Engineer: The target is the small subunit of acetolactate synthase from Celerinatantimonas, possibly just one domain of it, and the binder is a 92-residue minibinder.

Target sequence: MNQHTFEMQTRSAPEVLERILRVTRHRGFTVKSMQMDELGSEQAIRIRFTVCSERSISLLFNQLNKLIDVAQINELCNDQQQKWA

Starting binder: MDDDEDFGDFDEDDIQEYALAIKAMAQEMKRKKRRYFRRIKELAENANNEEDREKLEEEVRRFVRMVRSFVRFIEEFAERFAERRLRRRRNS

A model of the two together, with the target as the first chain:
Amino acid sequence: MNQHTFEMQTRSAPEVLERILRVTRHRGFTVKSMQMDELGSEQAIRIRFTVCSERSISLLFNQLNKLIDVAQINELCNDQQQKWA
Amino acid sequence: MDDDEDFGDFDEDDIQEYALAIKAMAQEMKRKKRRYFRRIKELAENANNEEDREKLEEEVRRFVRMVRSFVRFIEEFAERFAERRLRRRRNS
């Protein structure tokens, strides 16, 4: 069971968030936590997911990157295991 | 016009993810509310002229606009979930 935290920028629309959640669940990932920034502004919102699964995270990233309203998916590296940090 | 019809896919599992999304929205609203109130208080304490009072009024309008945007987003999100249940009921 691997846990991954990543961020993405999305168009500020509920249907986009809903689609992201459906893709995440359909690919076998469980959402453990979620945070949102800049909701209520005129800009794209930033969503931070923490997910876990026994499946490769690349499956999820490949699908999310295909969504036209999702951009800049970045996996966040925790500093607990950073060799140079 | 195929918009996520699922005869064998029960979206009841989405309830927990849906609740997490609503919780995240509420937490962000609390954070923004705290920031706006702090700024509005500072502007009100430092308001010495008409220009300062206009800045205060503008910040209050931004707060109201932000709250409306949050509520609209949450309502639309909840309505999509409710509409999905209506489609499931028709298809069952």
């Amino acid at each position: 069971m691997n846990q991954h935290t990543f961020e993405m920028q999305t168009r500020s629309a509920p249907e986009v968030l809903e689609r992201i959640l459906r893709v995440t669940r359909h690919r076998g990932f469980t959402v453990k936590s979620m945070q949102m920034d800049e909701l209520g502004s005129e800009q794209a919102i930033r969503i931070r997911f923490t997910v876990c699964s026994e499946r490769s995270i690349s499956l999820l990233f490949n699908q999310l990157n295909k969504l036209i309203d999702v951009a800049q998916i970045n996996e966040l590296c925790n500093d607990q295991q950073q060799k140079w940090a | 016009m195929d918009d996520d019809e699922d005869f064998g896919d029960f979206d009841e599992d989405d309830i927990q993810e849906y609740a997490l999304a609503i919780k995240a929205m509420a937490q962000e609203m609390k954070r923004k509310k705290r920031r706006y109130f702090r700024r509005i208080k500072e502007l009100a304490e430092n308001a010495n002229n008409e220009e300062d009072r206009e800045k205060l009024e503008e910040e209050v309008r931004r707060f109201v606009r932000m709250v409306r945007s949050f509520v609209r987003f949450i309502e639309e999100f909840a309505e999509r979930f409710a509409e999905r249940r209506l489609r499931r009921r028709r298809n069952s």

What is the site like?

Analyst: The binder's two helices lie against a target helix carrying Pro14, Glu18, Arg22 and Arg25, and a strand running from Thr30 to Asp37. All structures and binding effects here are computed predictions, not laboratory measurements.

Engineer: What does mutating binder Glu17 to Ala, in the first helix, do?

Analyst: It is predicted to boost binding, and becomes the running best. Glutamate touches target Arg25 and Val31; alanine keeps only Val31. Binder Tyr18 gains target Glu18 and Leu21, so the smaller side chain may let the helix settle better.

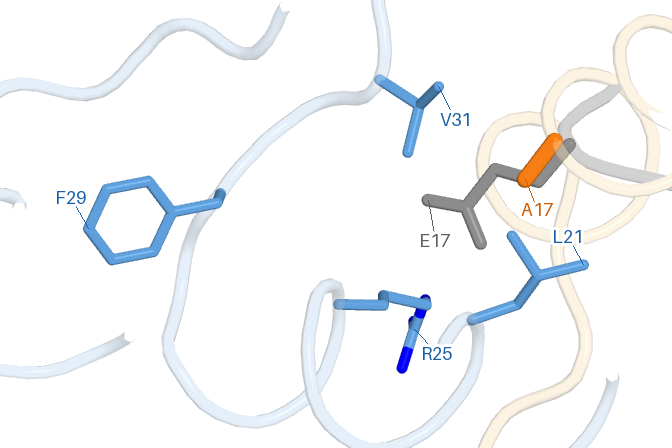
Glu17 to Ala near target Leu21, Arg25 and Val31, with the old side chain gray, the new orange and target residues blue. Here and below, any dashes link polar atoms that lie close in one sampled model; the discussion ignores those that don't recur across predictions.

Engineer: And Phe7 to Lys, in the binder's opening loop?

Analyst: That is predicted to diminish binding. The ring rests against target Arg22 and His26, whereas lysine finds no lasting partner, perhaps because its positive charge suits an arginine neighbor poorly.

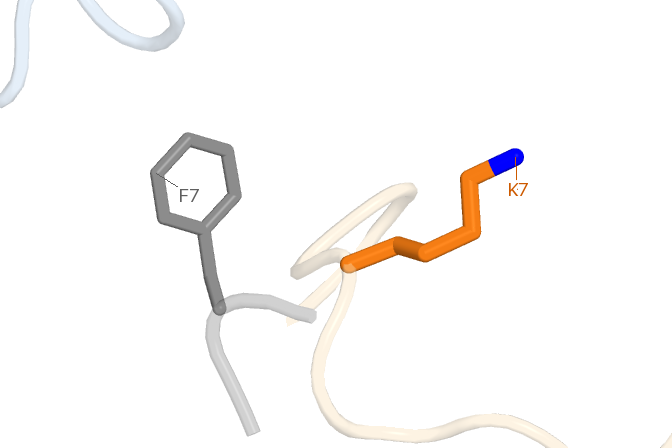
Phe7 to Lys, with the old binder overlaid on the new pose.

Engineer: How about Phe10 to Ala in that loop, with Arg72 to Asn in the second helix?

Analyst: Predicted binding diminishes. Position 10 goes from grazing target Arg22 to grazing Arg25, and position 72 has no stable contact either way. Binder Asp11 loses its salt bridge to target Arg25, suggesting a disturbed loop.

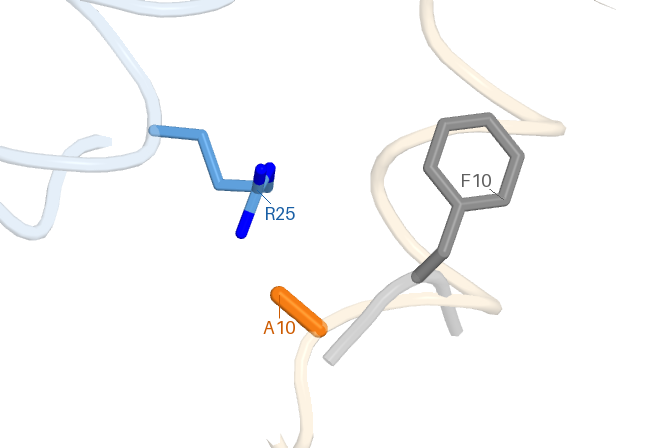
Phe10 to Ala near target Arg25, with the old binder overlaid on the new pose.

Engineer: What about Asp11 to Trp in the loop, and Ser69 to His in the second helix?

Analyst: The pair is predicted to diminish binding. Histidine keeps serine's backbone hydrogen bond to target Gly40 and adds contact with Glu42. Tryptophan forfeits the salt bridge to target Arg25, the likelier cost.

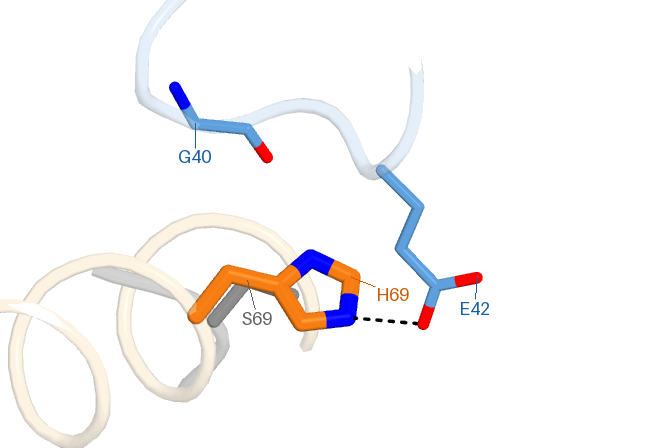
Ser69 to His beside target Gly40 and Glu42.

Engineer: Leu20 to Val with Arg31 to Lys, both in the first helix?

Analyst: Predicted binding is about unchanged, so the running best stays. Valine extends leucine's contact with target Val31 to Ser33 and Met34. Lysine keeps the salt bridge to target Asp37 but loses arginine's backbone hydrogen bond to Met36. These may cancel out.

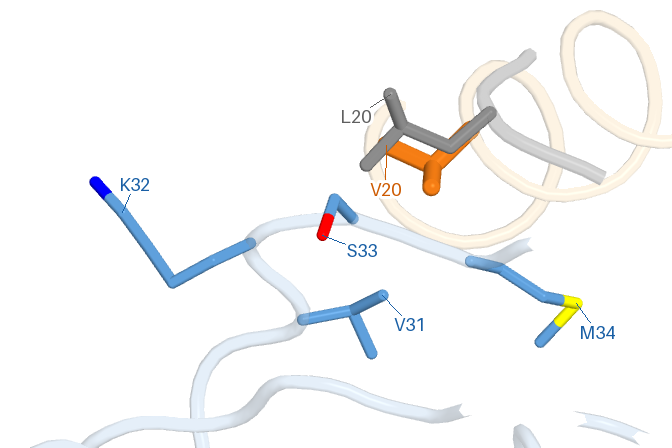
Leu20 to Val along target Val31 to Met34.

Engineer: What happens with Lys32 to Arg, also in the first helix?

Analyst: It is predicted to diminish binding sharply. Lysine lies against target Glu38; arginine only brushes it and a few other residues. The binder shifts, bringing its Glu28 and Glu76 near target Glu38 and Glu18. Keeping the charge seems insufficient here.

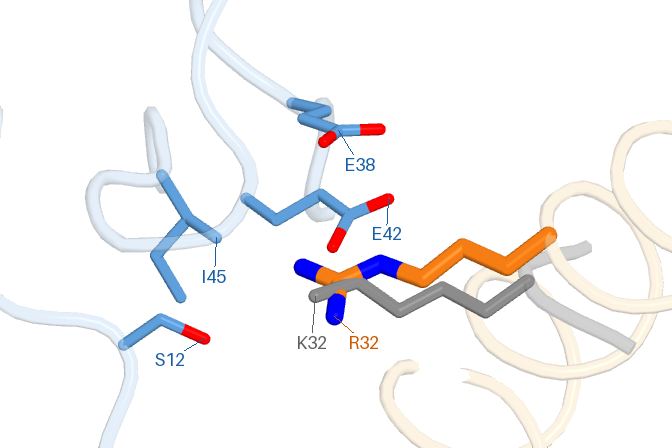
Lys32 to Arg near target Ser12, Glu38, Glu42 and Ile45, with the old binder overlaid on the new pose.

Engineer: And Ala24 to Tyr in the first helix, with Arg84 to His in the second?

Analyst: Predicted binding diminishes greatly, and no reliable bound arrangement emerges. In the running best, alanine nestles against target Met34, Gln35 and Met36, and arginine pairs with target Glu18. Tyrosine may not fit, though either mutation could contribute.

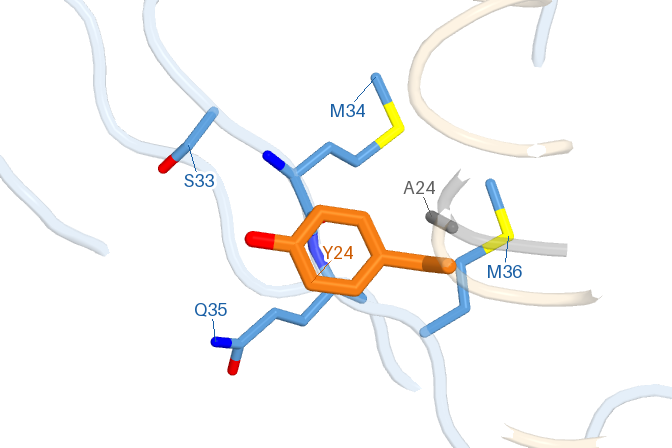
Ala24 to Tyr, overlaid on the earlier pose beside target Ser33 to Met36.

Engineer: What does Arg80 to Ser do in the second helix?

Analyst: It is predicted to diminish binding. Arginine touches target Glu15 and forms a salt bridge with Glu18. Short, neutral serine still touches Glu18 but cannot offset its charge.

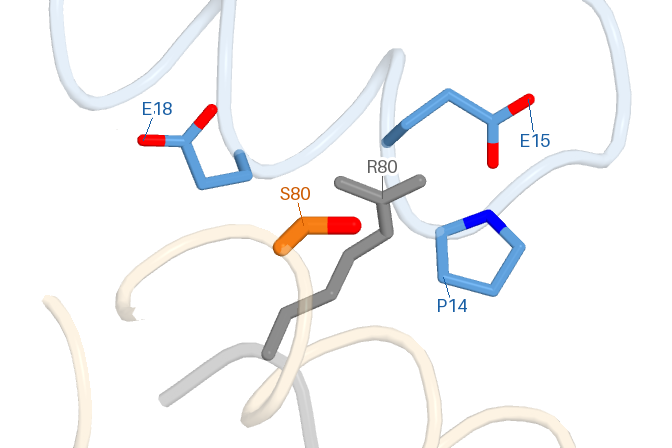
Arg80 to Ser near target Pro14, Glu15 and Glu18.

Engineer: How about Asp9 to Asn in the loop, with Phe70 to Gly in the second helix?

Analyst: This design is predicted to boost binding and becomes the running best. Position 9 loses a faint contact with target Arg22. Phenylalanine lies on target Leu39, while glycine merely skims Gly40. Binder Met29 and Ile74 now reach that leucine, so removing the ring may make room, though neither mutation appears alone.

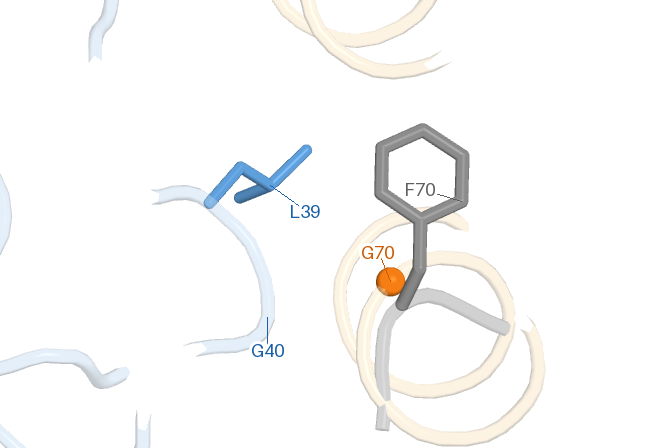
Phe70 to Gly beside target Leu39 and Gly40.

Engineer: Leu20 to Ile in the first helix, and Phe77 to Leu in the second?

Analyst: Together they are predicted to diminish binding. Isoleucine adds contacts along the target strand. However, phenylalanine spans target Pro14, Leu17, Glu18 and Leu21, and leucine retains only Glu18. Uncovering that largely hydrophobic patch probably explains the drop.

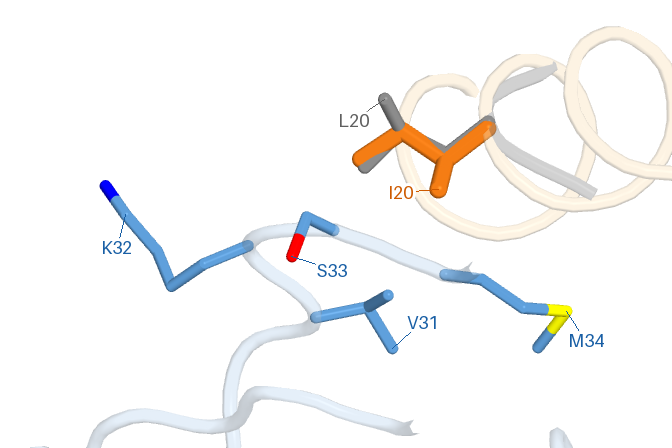
Leu20 to Ile along target Val31 to Met34.

Engineer: And Asp13 to Ala in the first helix, with Ser69 to Arg?

Analyst: They leave predicted binding much the same and are not kept. Alanine still touches target Arg25 but without the salt bridge. Arginine keeps target Gly40 and reaches Glu42, possibly compensating.

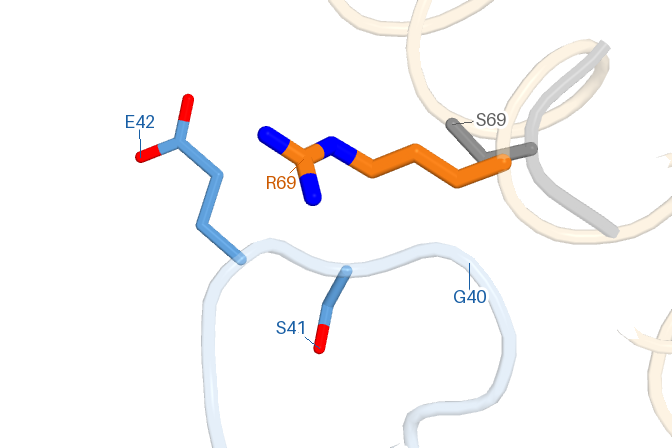
Ser69 to Arg near target Gly40, Ser41 and Glu42.

Engineer: What about Tyr18 to Trp with Ala24 to Phe, both in the first helix?

Analyst: Predicted binding diminishes steeply. Tryptophan loses tyrosine's hydrogen bond to target Glu18 and its contact with Leu21. The binder shifts, and position 24 slides from target Met34 through Met36 to Lys32 through Met34, suggesting the ring is too bulky.

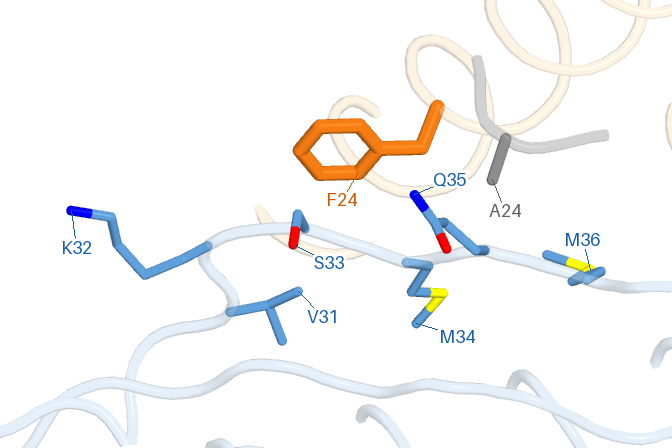
Ala24 to Phe along target Val31 to Met36.

Engineer: Ala24 to Asn with Arg84 to Tyr?

Analyst: These are predicted to diminish binding severely, with no dependable placement of the binder. Tyrosine cannot replace arginine's salt bridge to target Glu18, and even asparagine may crowd alanine's spot on the target strand. Their effects cannot be separated.

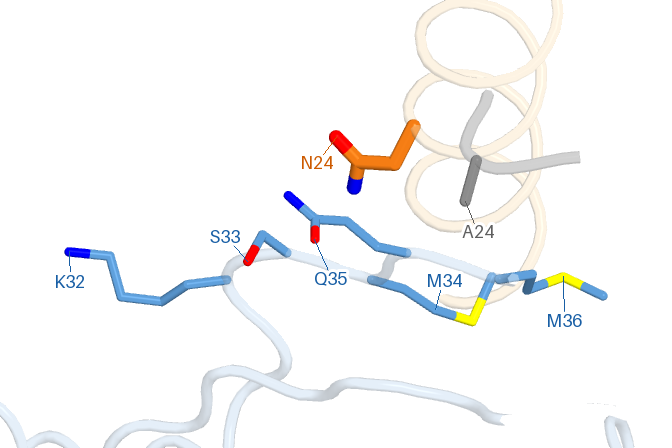
Ala24 to Asn along target Lys32 to Met36.

Engineer: What does Arg80 to Ser do to the current running best?

Analyst: Again it is predicted to diminish binding. The target Glu15 contact and Glu18 salt bridge disappear, and serine hardly reaches Glu18. Seeing this in both backgrounds suggests that the long, positive side chain matters.

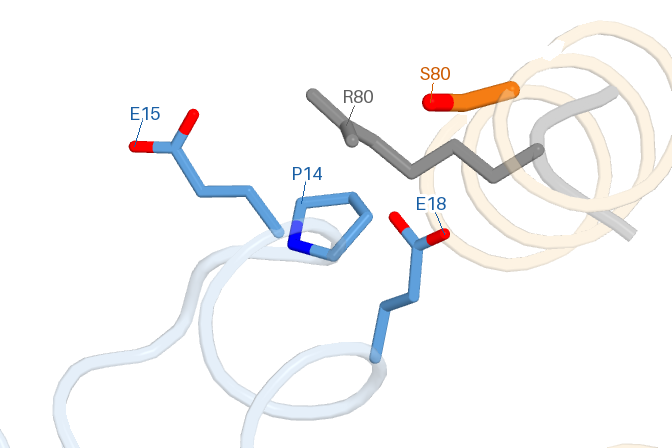
Arg80 to Ser beside target Pro14, Glu15 and Glu18.

Engineer: And Asp14 to Gly in the first helix, with Glu51 to Ala in the second?

Analyst: The pair is predicted to diminish binding greatly. Position 51 has no lasting target contact either way. Glycine gives up the salt bridge to target Arg25, and binder Asp13 loses its own as well. Glycine may also loosen the helix.

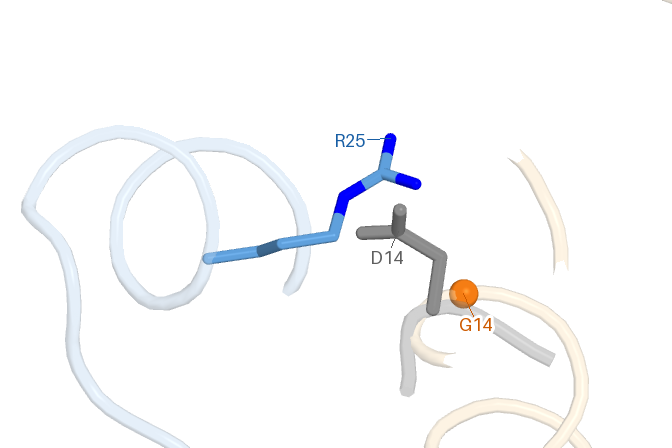
Asp14 to Gly beside target Arg25.

Engineer: How about Asp14 to Ser with Arg84 to Ile?

Analyst: Predicted binding diminishes. Serine only grazes target Arg25, and isoleucine touches target Glu18 without pairing with its charge. Losing both salt bridges seems to outweigh any relief of repulsion between binder Arg84 and target Arg22.

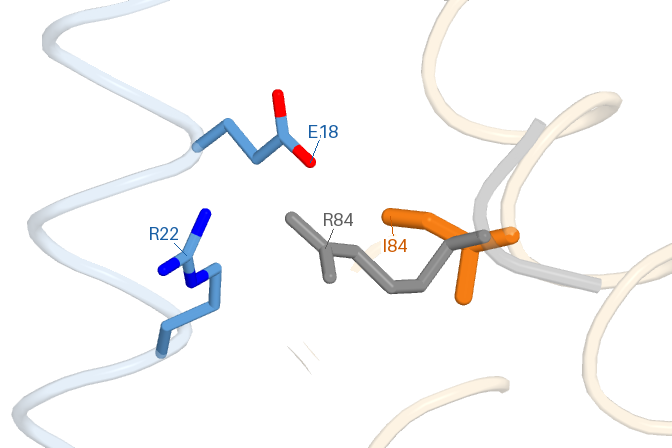
Arg84 to Ile near target Glu18 and Arg22.

Engineer: What about Phe73 to Asp in the second helix?

Analyst: That is predicted to diminish binding. The ring covers target Ser12, Ala13, Pro14, Leu39 and Ile45, whereas aspartate keeps only Pro14. A short, charged group is probably a poor match for this mostly nonpolar surface.

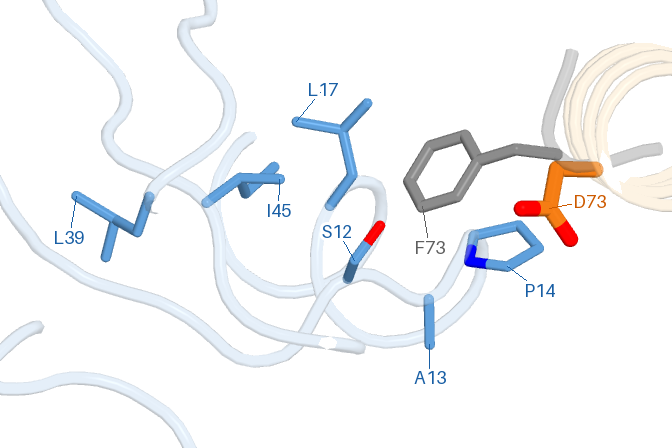
Phe73 to Asp near target Ser12, Ala13, Pro14, Leu39 and Ile45.

Engineer: Asp2 to Glu in the loop, with Glu28 to Leu in the first helix?

Analyst: They are predicted to boost binding, giving a new running best. Position 2 stays out of steady contact. Leucine keeps target Met36 and Asp37, losing Leu39 and a backbone hydrogen bond to Glu38, but removes a negative charge beside Asp37. Binder Arg35 gains salt bridges to target Asp37 and Glu38, so relieved repulsion is a plausible cause.

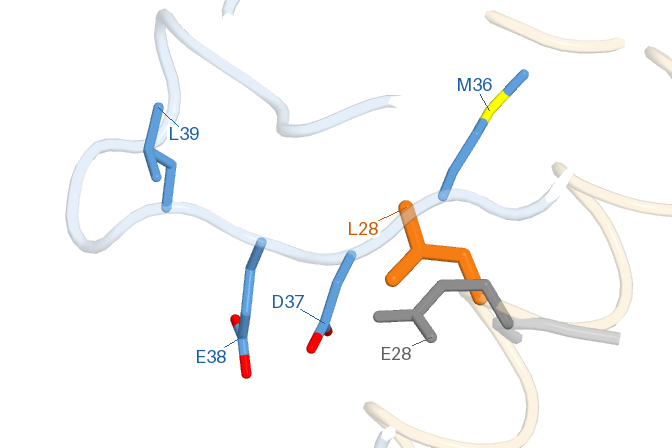
Glu28 to Leu beside target Met36 to Leu39.

Engineer: And Glu76 to Gln with Arg80 to Ala, both in the second helix?

Analyst: Predicted binding diminishes. Glutamine keeps the contact with target Pro14. Alanine still touches target Glu18 but loses the salt bridge, along with Pro14 and Glu15, echoing serine at this position.

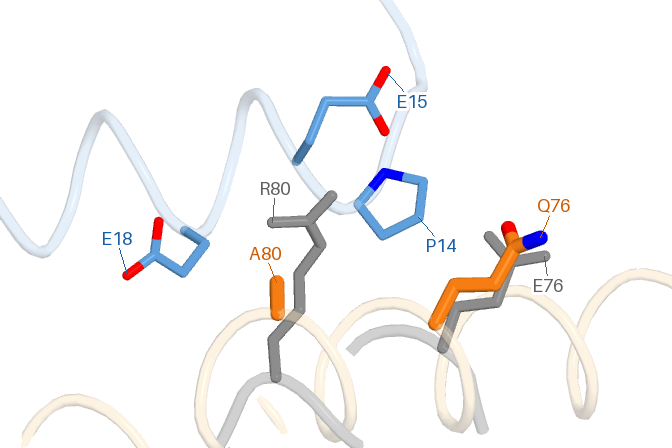
Arg80 to Ala and Glu76 to Gln near target Pro14, Glu15 and Glu18.

Engineer: Which design is best overall?

Analyst: The one combining Asp2 to Glu, Asp9 to Asn, Glu17 to Ala, Glu28 to Leu and Phe70 to Gly. It is predicted to bind far better than the start, with a confidently modelled interface.

Its sequence: MEDDEDFGNFDEDDIQAYALAIKAMAQLMKRKKRRYFRRIKELAENANNEEDREKLEEEVRRFVRMVRSGVRFIEEFAERFAERRLRRRRNS

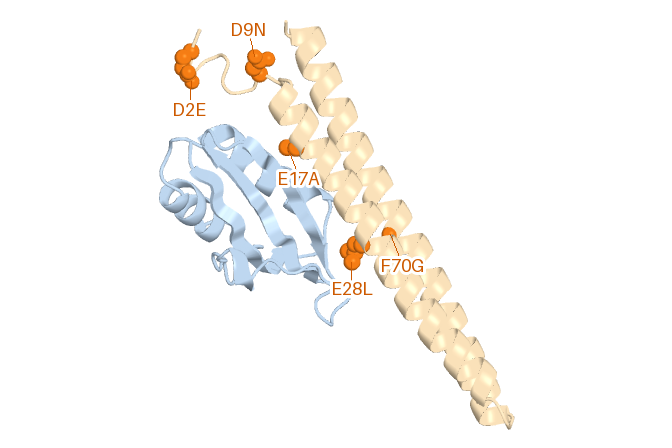
The final complex, with the target pale blue, the binder pale orange and mutated side chains as orange spheres.

Engineer: So what does this target want from a binder?

Analyst: Along the target helix, the predictions favor matched charges: binder Asp11, Asp13 and Asp14 facing target Arg25, and binder Arg80 and Arg84 facing target Glu18. They also favor aromatic rings, with binder Phe73 and Phe77 around target Pro14, binder Tyr18 by target Glu18 and Leu21, and Phe7 in the binder's loop.

Along the target strand, they favor alanine at binder positions 17 and 24, leucine at 28, and binder Lys32 and Arg35 near target Glu38. They weigh against an acid beside target Asp37, arginine at binder position 32 and shortening binder Arg80. Enlarging binder Ala24 also looks costly, though that evidence comes only from paired mutations.